User: What is the target, and where is its site?

Reply: It is a PAAR domain-containing protein from Cupriavidus, possibly just one domain of it. The site is a patch of loops with several hydrophobic side chains.

User: Here is the target: MKSPIRLGDALEYGGQVTSASPTMKFMSRPLARKGDSALCARHGSTTIAEGNGAFPDQDGRPVAMHHHRCACGCRLISSLQNVHIA

And the starting binder, a nanobody: QVQLVESGGGLVQAGGSLRLSCAASRSDVSIYYMGWYRQAPGKQRELVADILGDILIGYADSVKGRFTIARDNAKNTAYLQMNSLKPEDTAVYYCNAIPTAHPEDDLWGQGTQVTVSS

Folding the sequences together gives this model.
Amino acid sequence: MKSPIRLGDALEYGGQVTSASPTMKFMSRPLARKGDSALCARHGSTTIAEGNGAFPDQDGRPVAMHHHRCACGCRLISSLQNVHIA
Amino acid sequence: QVQLVESGGGLVQAGGSLRLSCAASRSDVSIYYMGWYRQAPGKQRELVADILGDILIGYADSVKGRFTIARDNAKNTAYLQMNSLKPEDTAVYYCNAIPTAHPEDDLWGQGTQVTVSS
């Protein structure tokens, strides 16, 4: 499993994730889901377009993972490098 | 409703070990997130380790390789095995849990003191 995306994580050409789960966190930062907002340095305001359907948050929205794409086509970059799978 | 009870704190010499437990008062309530935090005097509370469902485990850089988090889902209990303890690990350790059904109503324990003497 790739690392999850959290609030503030980067896009591949610059920018950051700007919204995330109001309740779900990991390593002290909220988890980002399909449909959350991002600001892309190349394309401006966009949304996260992909998520892992096997990893929903508590309202059923799939958690976004490393290299999932935004609607603008740019990839998300997780700040978590060494995640242990339970 | 559901309460968290921490145990296992105490006084230990540097290099020693302690095992903290955080038990939910009911084992029939689904808990999705469990985490250990600590707060030393004059410092802000910081994450030590957390576990999200049966999916992800994380550690703060300051404890990697020395501390291990685990949980027993049948008992709704999280454990923190603390090895190679250092004086800078001295703090009150708090357990945090987020129930599946009511995630906006997360739970905190009252804390357990860990003191590491040199």
């Amino acid at each position: 499993m790739k690392s999850p995306i959290r609030l503030g994580d980067a896009l591949e050409y610059g920018g950051q994730v700007t919204s995330a789960s109001p309740t779900m966190k990991f390593m002290s930062r909220p988890l980002a889901r399909k449909g959350d907002s991002a600001l892309c340095a190349r394309h401006g305001s966009t949304t996260i377009a992909e998520g892992n359907g096997a990893f929903p948050d508590q309202d059923g929205r799939p958690v976004a993972m490393h290299h999932h794409r935004c609607a603008c086509g740019c990839r998300l970059i997780s700040s978590l490098q060494n995640v242990h799978i339970a | 409703q559901v309460q968290l009870v921490e145990s296992g704190g105490g006084l230990v010499q540097a290099g020693g070990s302690l095992r903290l437990s955080c038990a939910a008062s009911r084992s029939d309530v689904s808990i999705y997130y469990m985490g250990w935090y600590r707060q030393a005097p004059g410092k802000q509370r910081e994450l030590v380790a957390d576990i999200l469902g049966d999916i992800l485990i994380g550690y703060a850089d300051s404890v990697k390789g020395r501390f291990t988090i685990a949980r027993d889902n049948a008992k709704n209990t999280a454990y923190l095995q603390m090895n190679s303890l250092k004086p800078e690990d001295t703090a009150v350790y708090y357990c945090n849990a987020i129930p599946t059904a009511h995630p906006e109503d997360d739970l905190w324990g009252q804390g357990t003191q860990v003191t590491v003497s040199s």

How do they meet?

Reply: All structures and effects here come from computer prediction, not measurement. Numbering runs sequentially along each chain, without an antibody scheme, and substitutions are always in the binder.

The binder's CDR2 covers target Phe26, Met27 and Phe55 and forms backbone hydrogen bonds with target His84 and Ala86. Binder Tyr33, Tyr37, Asn96 and Ile98 surround target Lys25, while CDR1 and CDR3 both reach target Gln58.

User: Where does the Asp50Phe + Asp54Leu candidate land relative to the running best, our starting design?

Reply: Far below it, by prediction. In CDR2, Asp50 lies against target Phe26 and Met27 and hydrogen-bonds to the Met27 backbone. Phenylalanine cannot make that bond and meets target Phe26 and Ile85 instead, while Leu54 loses a faint contact with target Ala86. The binder shifts, gaining some contacts, but its Tyr33 and Tyr37 release target Lys25.

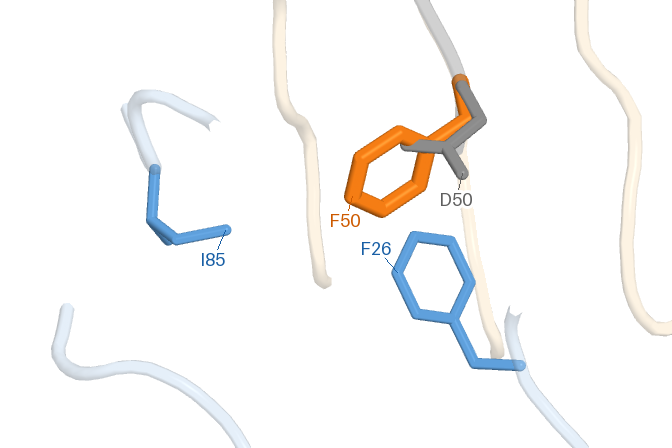
Asp50Phe near target Phe26 and Ile85, with the old binder laid onto the new pose, the old side chain gray, the new one orange and target residues blue. The close-ups each come from a single predicted structure, whose polar contacts are dashed; the text follows the consensus of the predictions, so the two can differ.

User: Weaker or stronger: the binder with Tyr32His + Tyr59Phe?

Reply: Neither, in the prediction. His32 in CDR1 keeps tyrosine's contact with target Met24 but drops target Gln58. CDR2 position 59 only grazes target Met27, with or without its hydroxyl. The starting design stays.

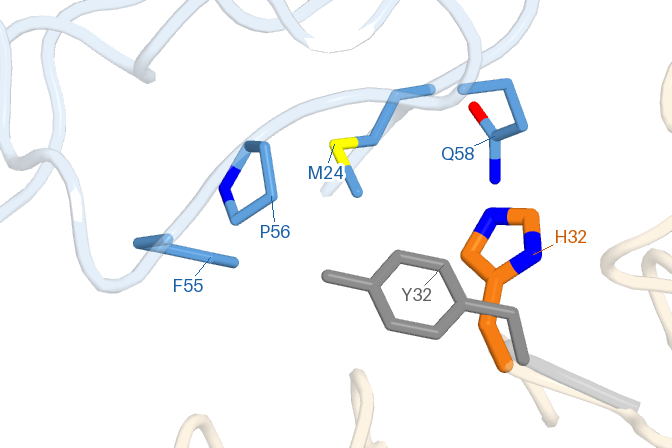
Tyr32His with target Met24, Phe55, Pro56 and Gln58.

User: Does Asp50Tyr + Gly58Ile sacrifice binding strength?

Reply: Yes, a great deal of predicted strength, and the binder cannot be placed reliably. Asp50 and Gly58 both sit by target Phe26 and Met27, the glycine only just in reach. Two larger side chains may crowd that spot.

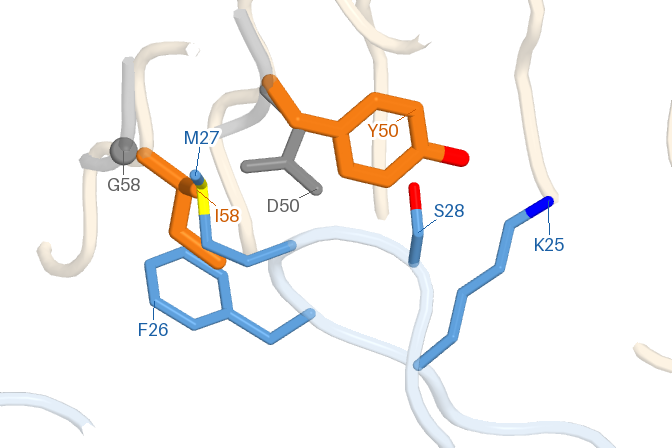
Asp50Tyr + Gly58Ile laid onto the earlier pose, with target Lys25, Phe26, Met27 and Ser28.

User: Does Leu52Met + Gly58Gln cost us anything in binding?

Reply: Yes, predicted binding falls sharply, leaving no dependable arrangement. Leu52 in CDR2 nestles among target Met24, Phe26 and Phe55. Flexible methionine may fit there less well, or position 58 may lack room for a side chain. This pair cannot tell us which.

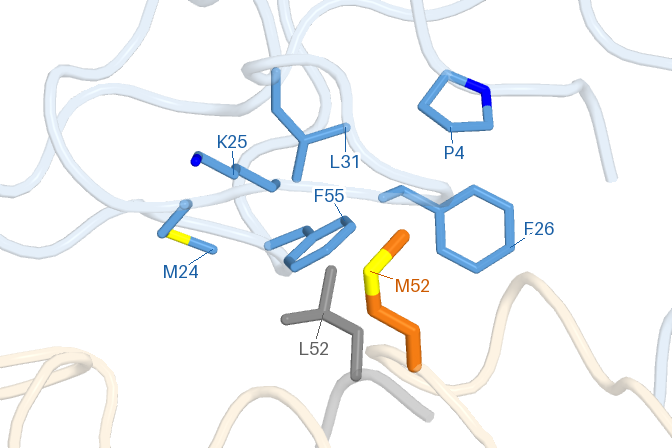
Leu52Met with target Met24, Phe26, Leu31 and Phe55.

User: Imagine a binder differing from the running best only by Ile57Leu + Glu104Gln. How would its affinity compare?

Reply: Predicted affinity is much lower, with the binder's position uncertain. Ile57 in CDR2 pairs its backbone with target His84 and rests against target Ala86, while Glu104 in CDR3 merely brushes target Thr23. Those contacts do not explain why such mild changes cost so much.

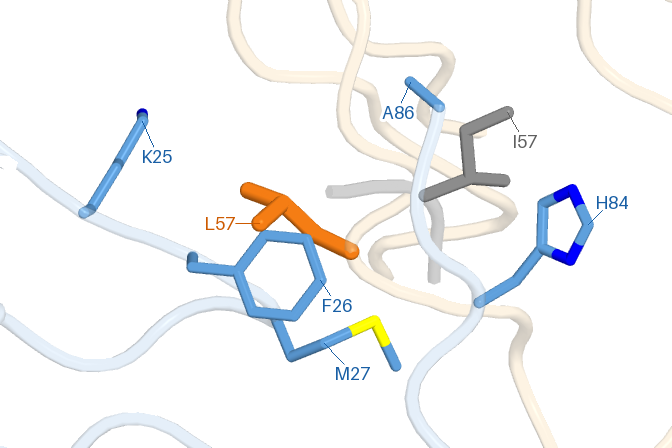
Ile57Leu laid onto the earlier pose, with target Phe26, His84 and Ala86.

User: Would swapping the running best for Asp50Gly + Leu56Lys improve our hit?

Reply: No, it is a major predicted setback, without a trustworthy model of the complex. Glycine removes the Asp50 side chain. Lysine puts a charge where CDR2's Leu56 sits among hydrophobic target Pro4, Phe26, Phe55 and Val83. Either could be responsible.

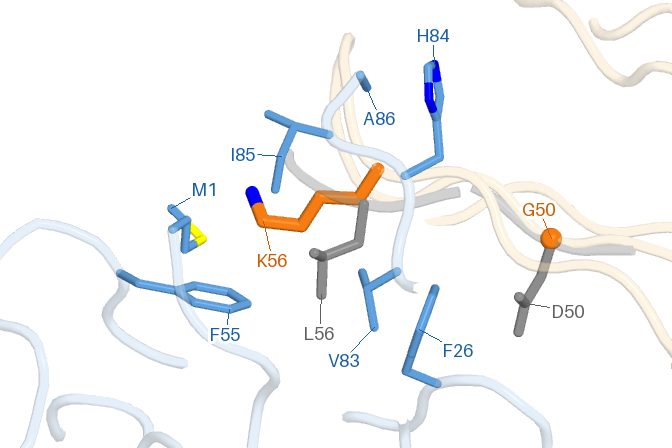
Asp50Gly + Leu56Lys laid onto the earlier pose, with target Phe26, Phe55, Val83 and Ile85.

User: Where does Asp50Glu land relative to the running best?

Reply: Far below it in the prediction, with no settled placement. Glutamate keeps the charge and adds just one methylene. That suggests the hydrogen bond to the target's Met27 backbone depends on aspartate's exact reach.

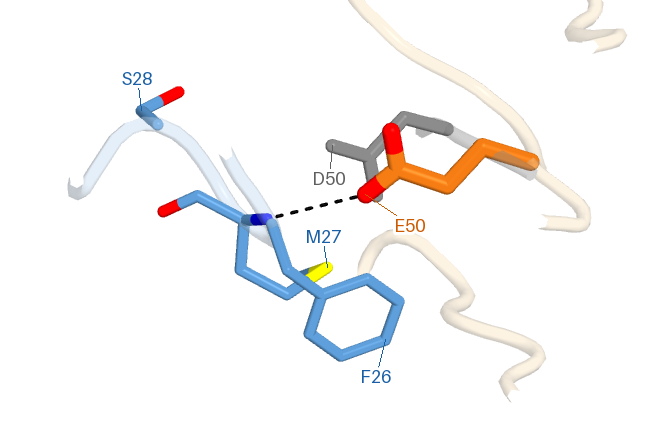
Asp50Glu with target Phe26, Met27 and Ser28.

User: Weaker or stronger: the binder with Tyr32Phe + Thr100Asp?

Reply: Stronger, by prediction, and it becomes the running best. Phe32 keeps target Met24 and trades target Gln58 for Phe55, a plausible partner for a nonpolar ring. Binder Leu52 loses target Met24. CDR3 position 100 skims target Gln58 before and after, but the gain cannot be assigned to either substitution alone.

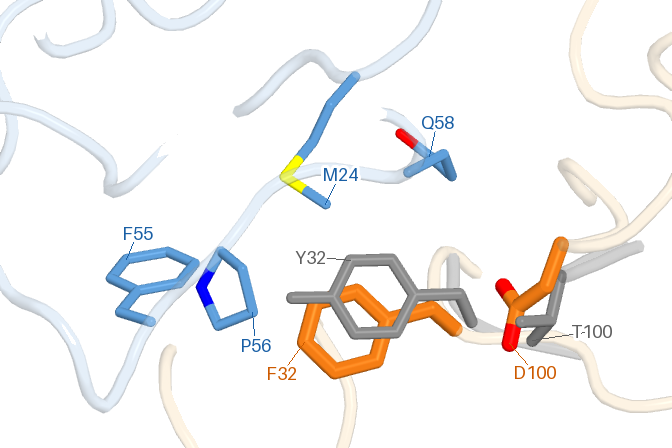
Tyr32Phe + Thr100Asp with target Met24, Phe55, Pro56 and Gln58.

User: Does Ile57Val sacrifice binding strength?

Reply: No, predicted strength is preserved. Valine leans on target His84, replacing isoleucine's backbone bond to it and its contact with target Ala86. A slightly smaller side chain seems tolerated, but the running best keeps Ile57.

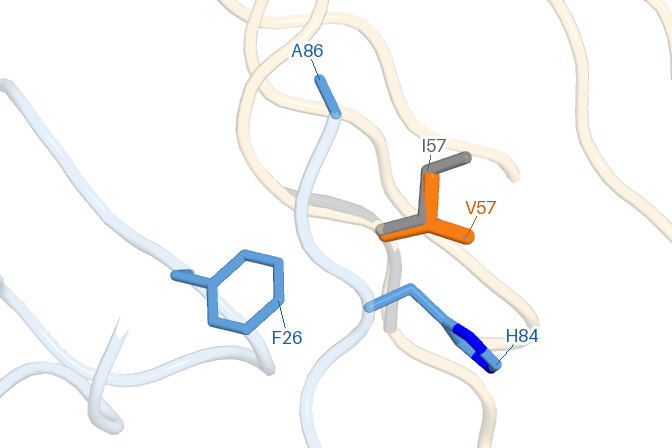
Ile57Val with target Phe26, His84 and Ala86.

User: Does Phe32Tyr + Pro103Ile cost us anything in binding?

Reply: Yes, predicted binding drops. Tyr32 leaves target Phe55 but hydrogen-bonds to target Gln58 and the backbone of target Thr23 and Met24. In CDR3, Ile103 loses proline's contacts with target Thr23 and Gln58. The new bonds may not repay that loss, or the loss of proline's rigidity. Neither substitution is kept.

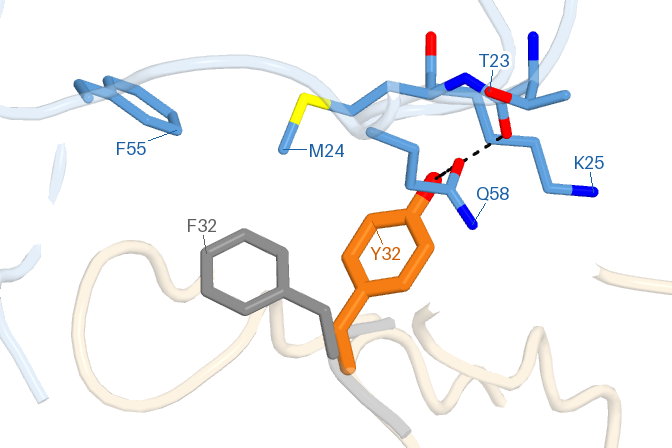
Phe32Tyr with target Thr23, Met24, Phe55 and Gln58.

User: Imagine the running best with only Ile55Met + Leu56Met added. How would its affinity compare?

Reply: Predicted affinity is roughly unchanged, so the running best stands. Met56 keeps leucine's partners, target Pro4, Phe26, Phe55 and Val83, consistent with a need for hydrophobic bulk. Its CDR2 neighbour Met55 retains target Phe55 but loses target Met1 and the backbone bond to target Ala86.

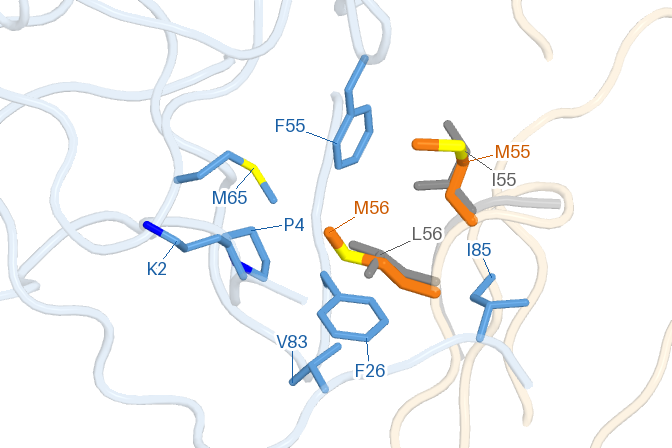
Ile55Met + Leu56Met with target Pro4, Phe26, Phe55 and Val83.

User: Would swapping the running best for Gly53Arg improve our hit?

Reply: Yes, it is a predicted improvement and the new running best. Glycine at this CDR2 position makes no lasting contact, whereas arginine lies against target Phe55, probably covering otherwise unused surface. Binder Phe32 moves from target Phe55 to Gln58, binder Leu52 regains target Met24, and binder Leu56 loses target Val83.

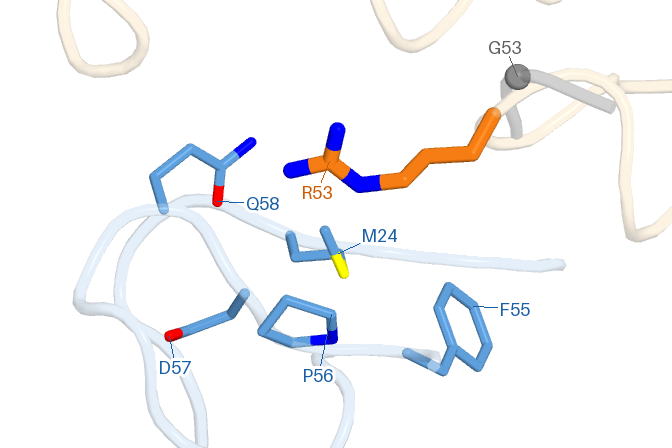
Gly53Arg with target Phe55, Pro56, Asp57 and Gln58.

User: Where does Asp50Val land relative to the running best?

Reply: Far below it, as modelled. Valine still touches target Phe26 but loses target Met27 and its hydrogen bond. Binder Tyr33 and Tyr37 also let go of target Lys25, and binder Arg53 leaves target Phe55. Asp50 seems to position much of the interface.

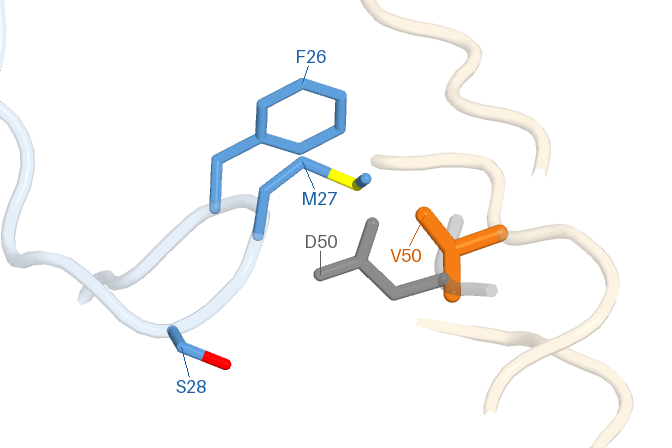
Asp50Val with target Phe26, Met27 and Ser28.

User: Weaker or stronger: the binder with Phe32Thr + Ile57Phe?

Reply: Stronger in the prediction, so both enter the running best. Thr32 gives up target Met24 and scarcely reaches target Gln58. Ile57 by now touches only target Ala86, and Phe57 adds both the backbone bond and close contact with target His84. The broader ring may explain the gain, though no candidate isolates it.

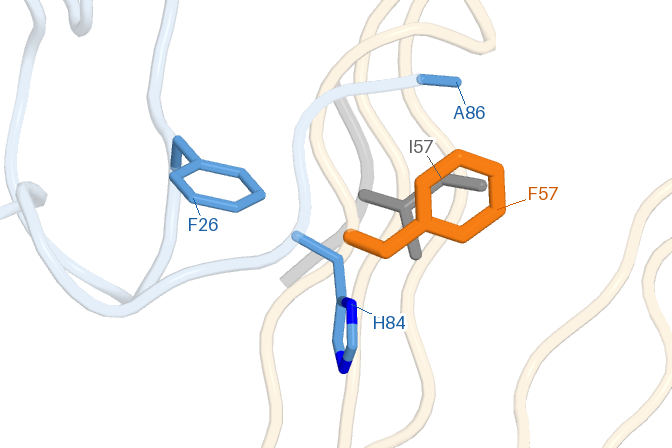
Ile57Phe with target Phe26, His84 and Ala86.

User: Does Ile31Phe + Arg53Leu sacrifice binding strength?

Reply: Yes, predicted strength falls, and the pair is dropped. CDR1 position 31 has no consistent partner either way. In the running best, Arg53 also hydrogen-bonds to the target's Pro56 backbone. Leucine keeps target Phe55 but cannot make that bond, a likely reason for the decline.

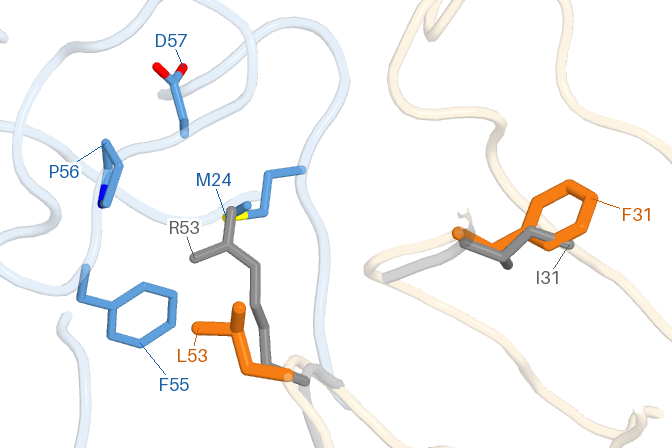
Ile31Phe + Arg53Leu with target Met24, Phe55, Pro56 and Asp57.

User: Does Tyr33Glu + Tyr59Met cost us anything in binding?

Reply: Yes, the predicted loss is large, and no reliable arrangement emerges. Tyr33 in CDR1 lines target Lys25, while Tyr59 hardly reaches target Met27. Glutamate offers lysine an opposite charge, but perhaps cannot replace a ring along its hydrocarbon stem. Met59 may contribute to the loss too.

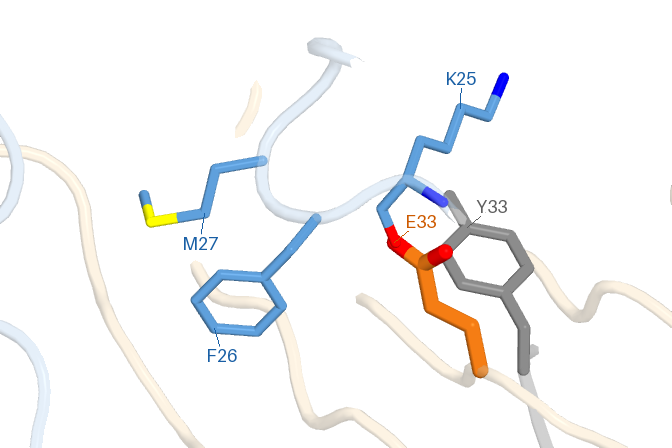
Tyr33Glu with target Lys25, Phe26 and Met27.

User: Imagine the running best altered only by Arg53Gly + Phe57Thr. How would its affinity compare?

Reply: Predicted affinity is lower, so the running best stays. Gly53 forfeits target Phe55 and Pro56. Thr57 keeps the backbone bond to target His84 but no longer rests against it or target Ala86. Binder Leu52 also loses target Met24 and Leu31. The reduced coverage probably accounts for the drop.

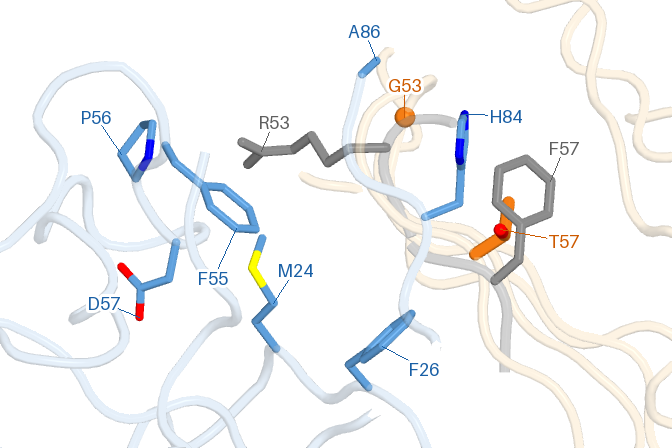
Arg53Gly + Phe57Thr with target Phe55, Pro56, His84 and Ala86.

User: Which design is best overall?

Reply: The one carrying Tyr32Thr + Gly53Arg + Ile57Phe + Thr100Asp. It is predicted to bind far better than the start, with a confidently modelled interface.

Its sequence is: QVQLVESGGGLVQAGGSLRLSCAASRSDVSITYMGWYRQAPGKQRELVADILRDILFGYADSVKGRFTIARDNAKNTAYLQMNSLKPEDTAVYYCNAIPDAHPEDDLWGQGTQVTVSS

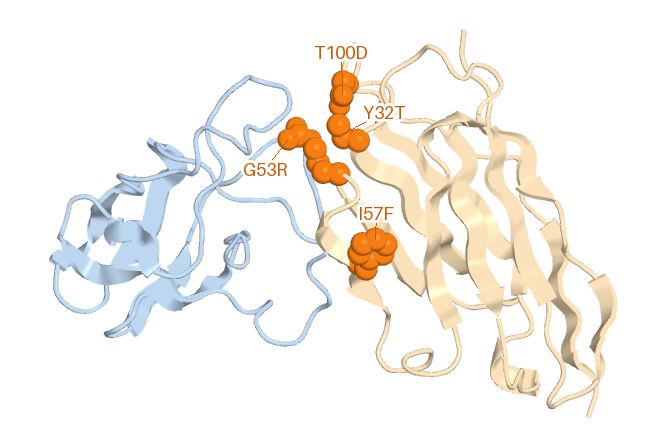
The whole final complex, with the target pale blue, the binder pale orange and side chains that differ from the start as orange spheres.

User: What does this target want from a binder?

Reply: The predictions favor an interface centred on CDR2. Aspartate at binder position 50 bonds to the target's Met27 backbone, and even glutamate is a poor replacement. Leu52 and a hydrophobic residue at 56, leucine or methionine, cover target Phe26 and Phe55. Arginine at 53 reaches target Phe55 and the Pro56 backbone. Binder positions 55 and 57 pair with the backbone of target Ala86 and His84, with phenylalanine at 57 in the best design.

Beyond CDR2, the favored design keeps binder Tyr33, Tyr37, Asn96 and Ile98 around target Lys25, and binder Pro103 against target Thr23 and Gln58. Binder position 32 is more permissive.

The clearest thing to avoid is replacing Asp50. On evidence from paired substitutions only, the predictions also discourage a side chain at binder position 58, lysine at 56, leucine at 57, glutamate at 33 and isoleucine at 103.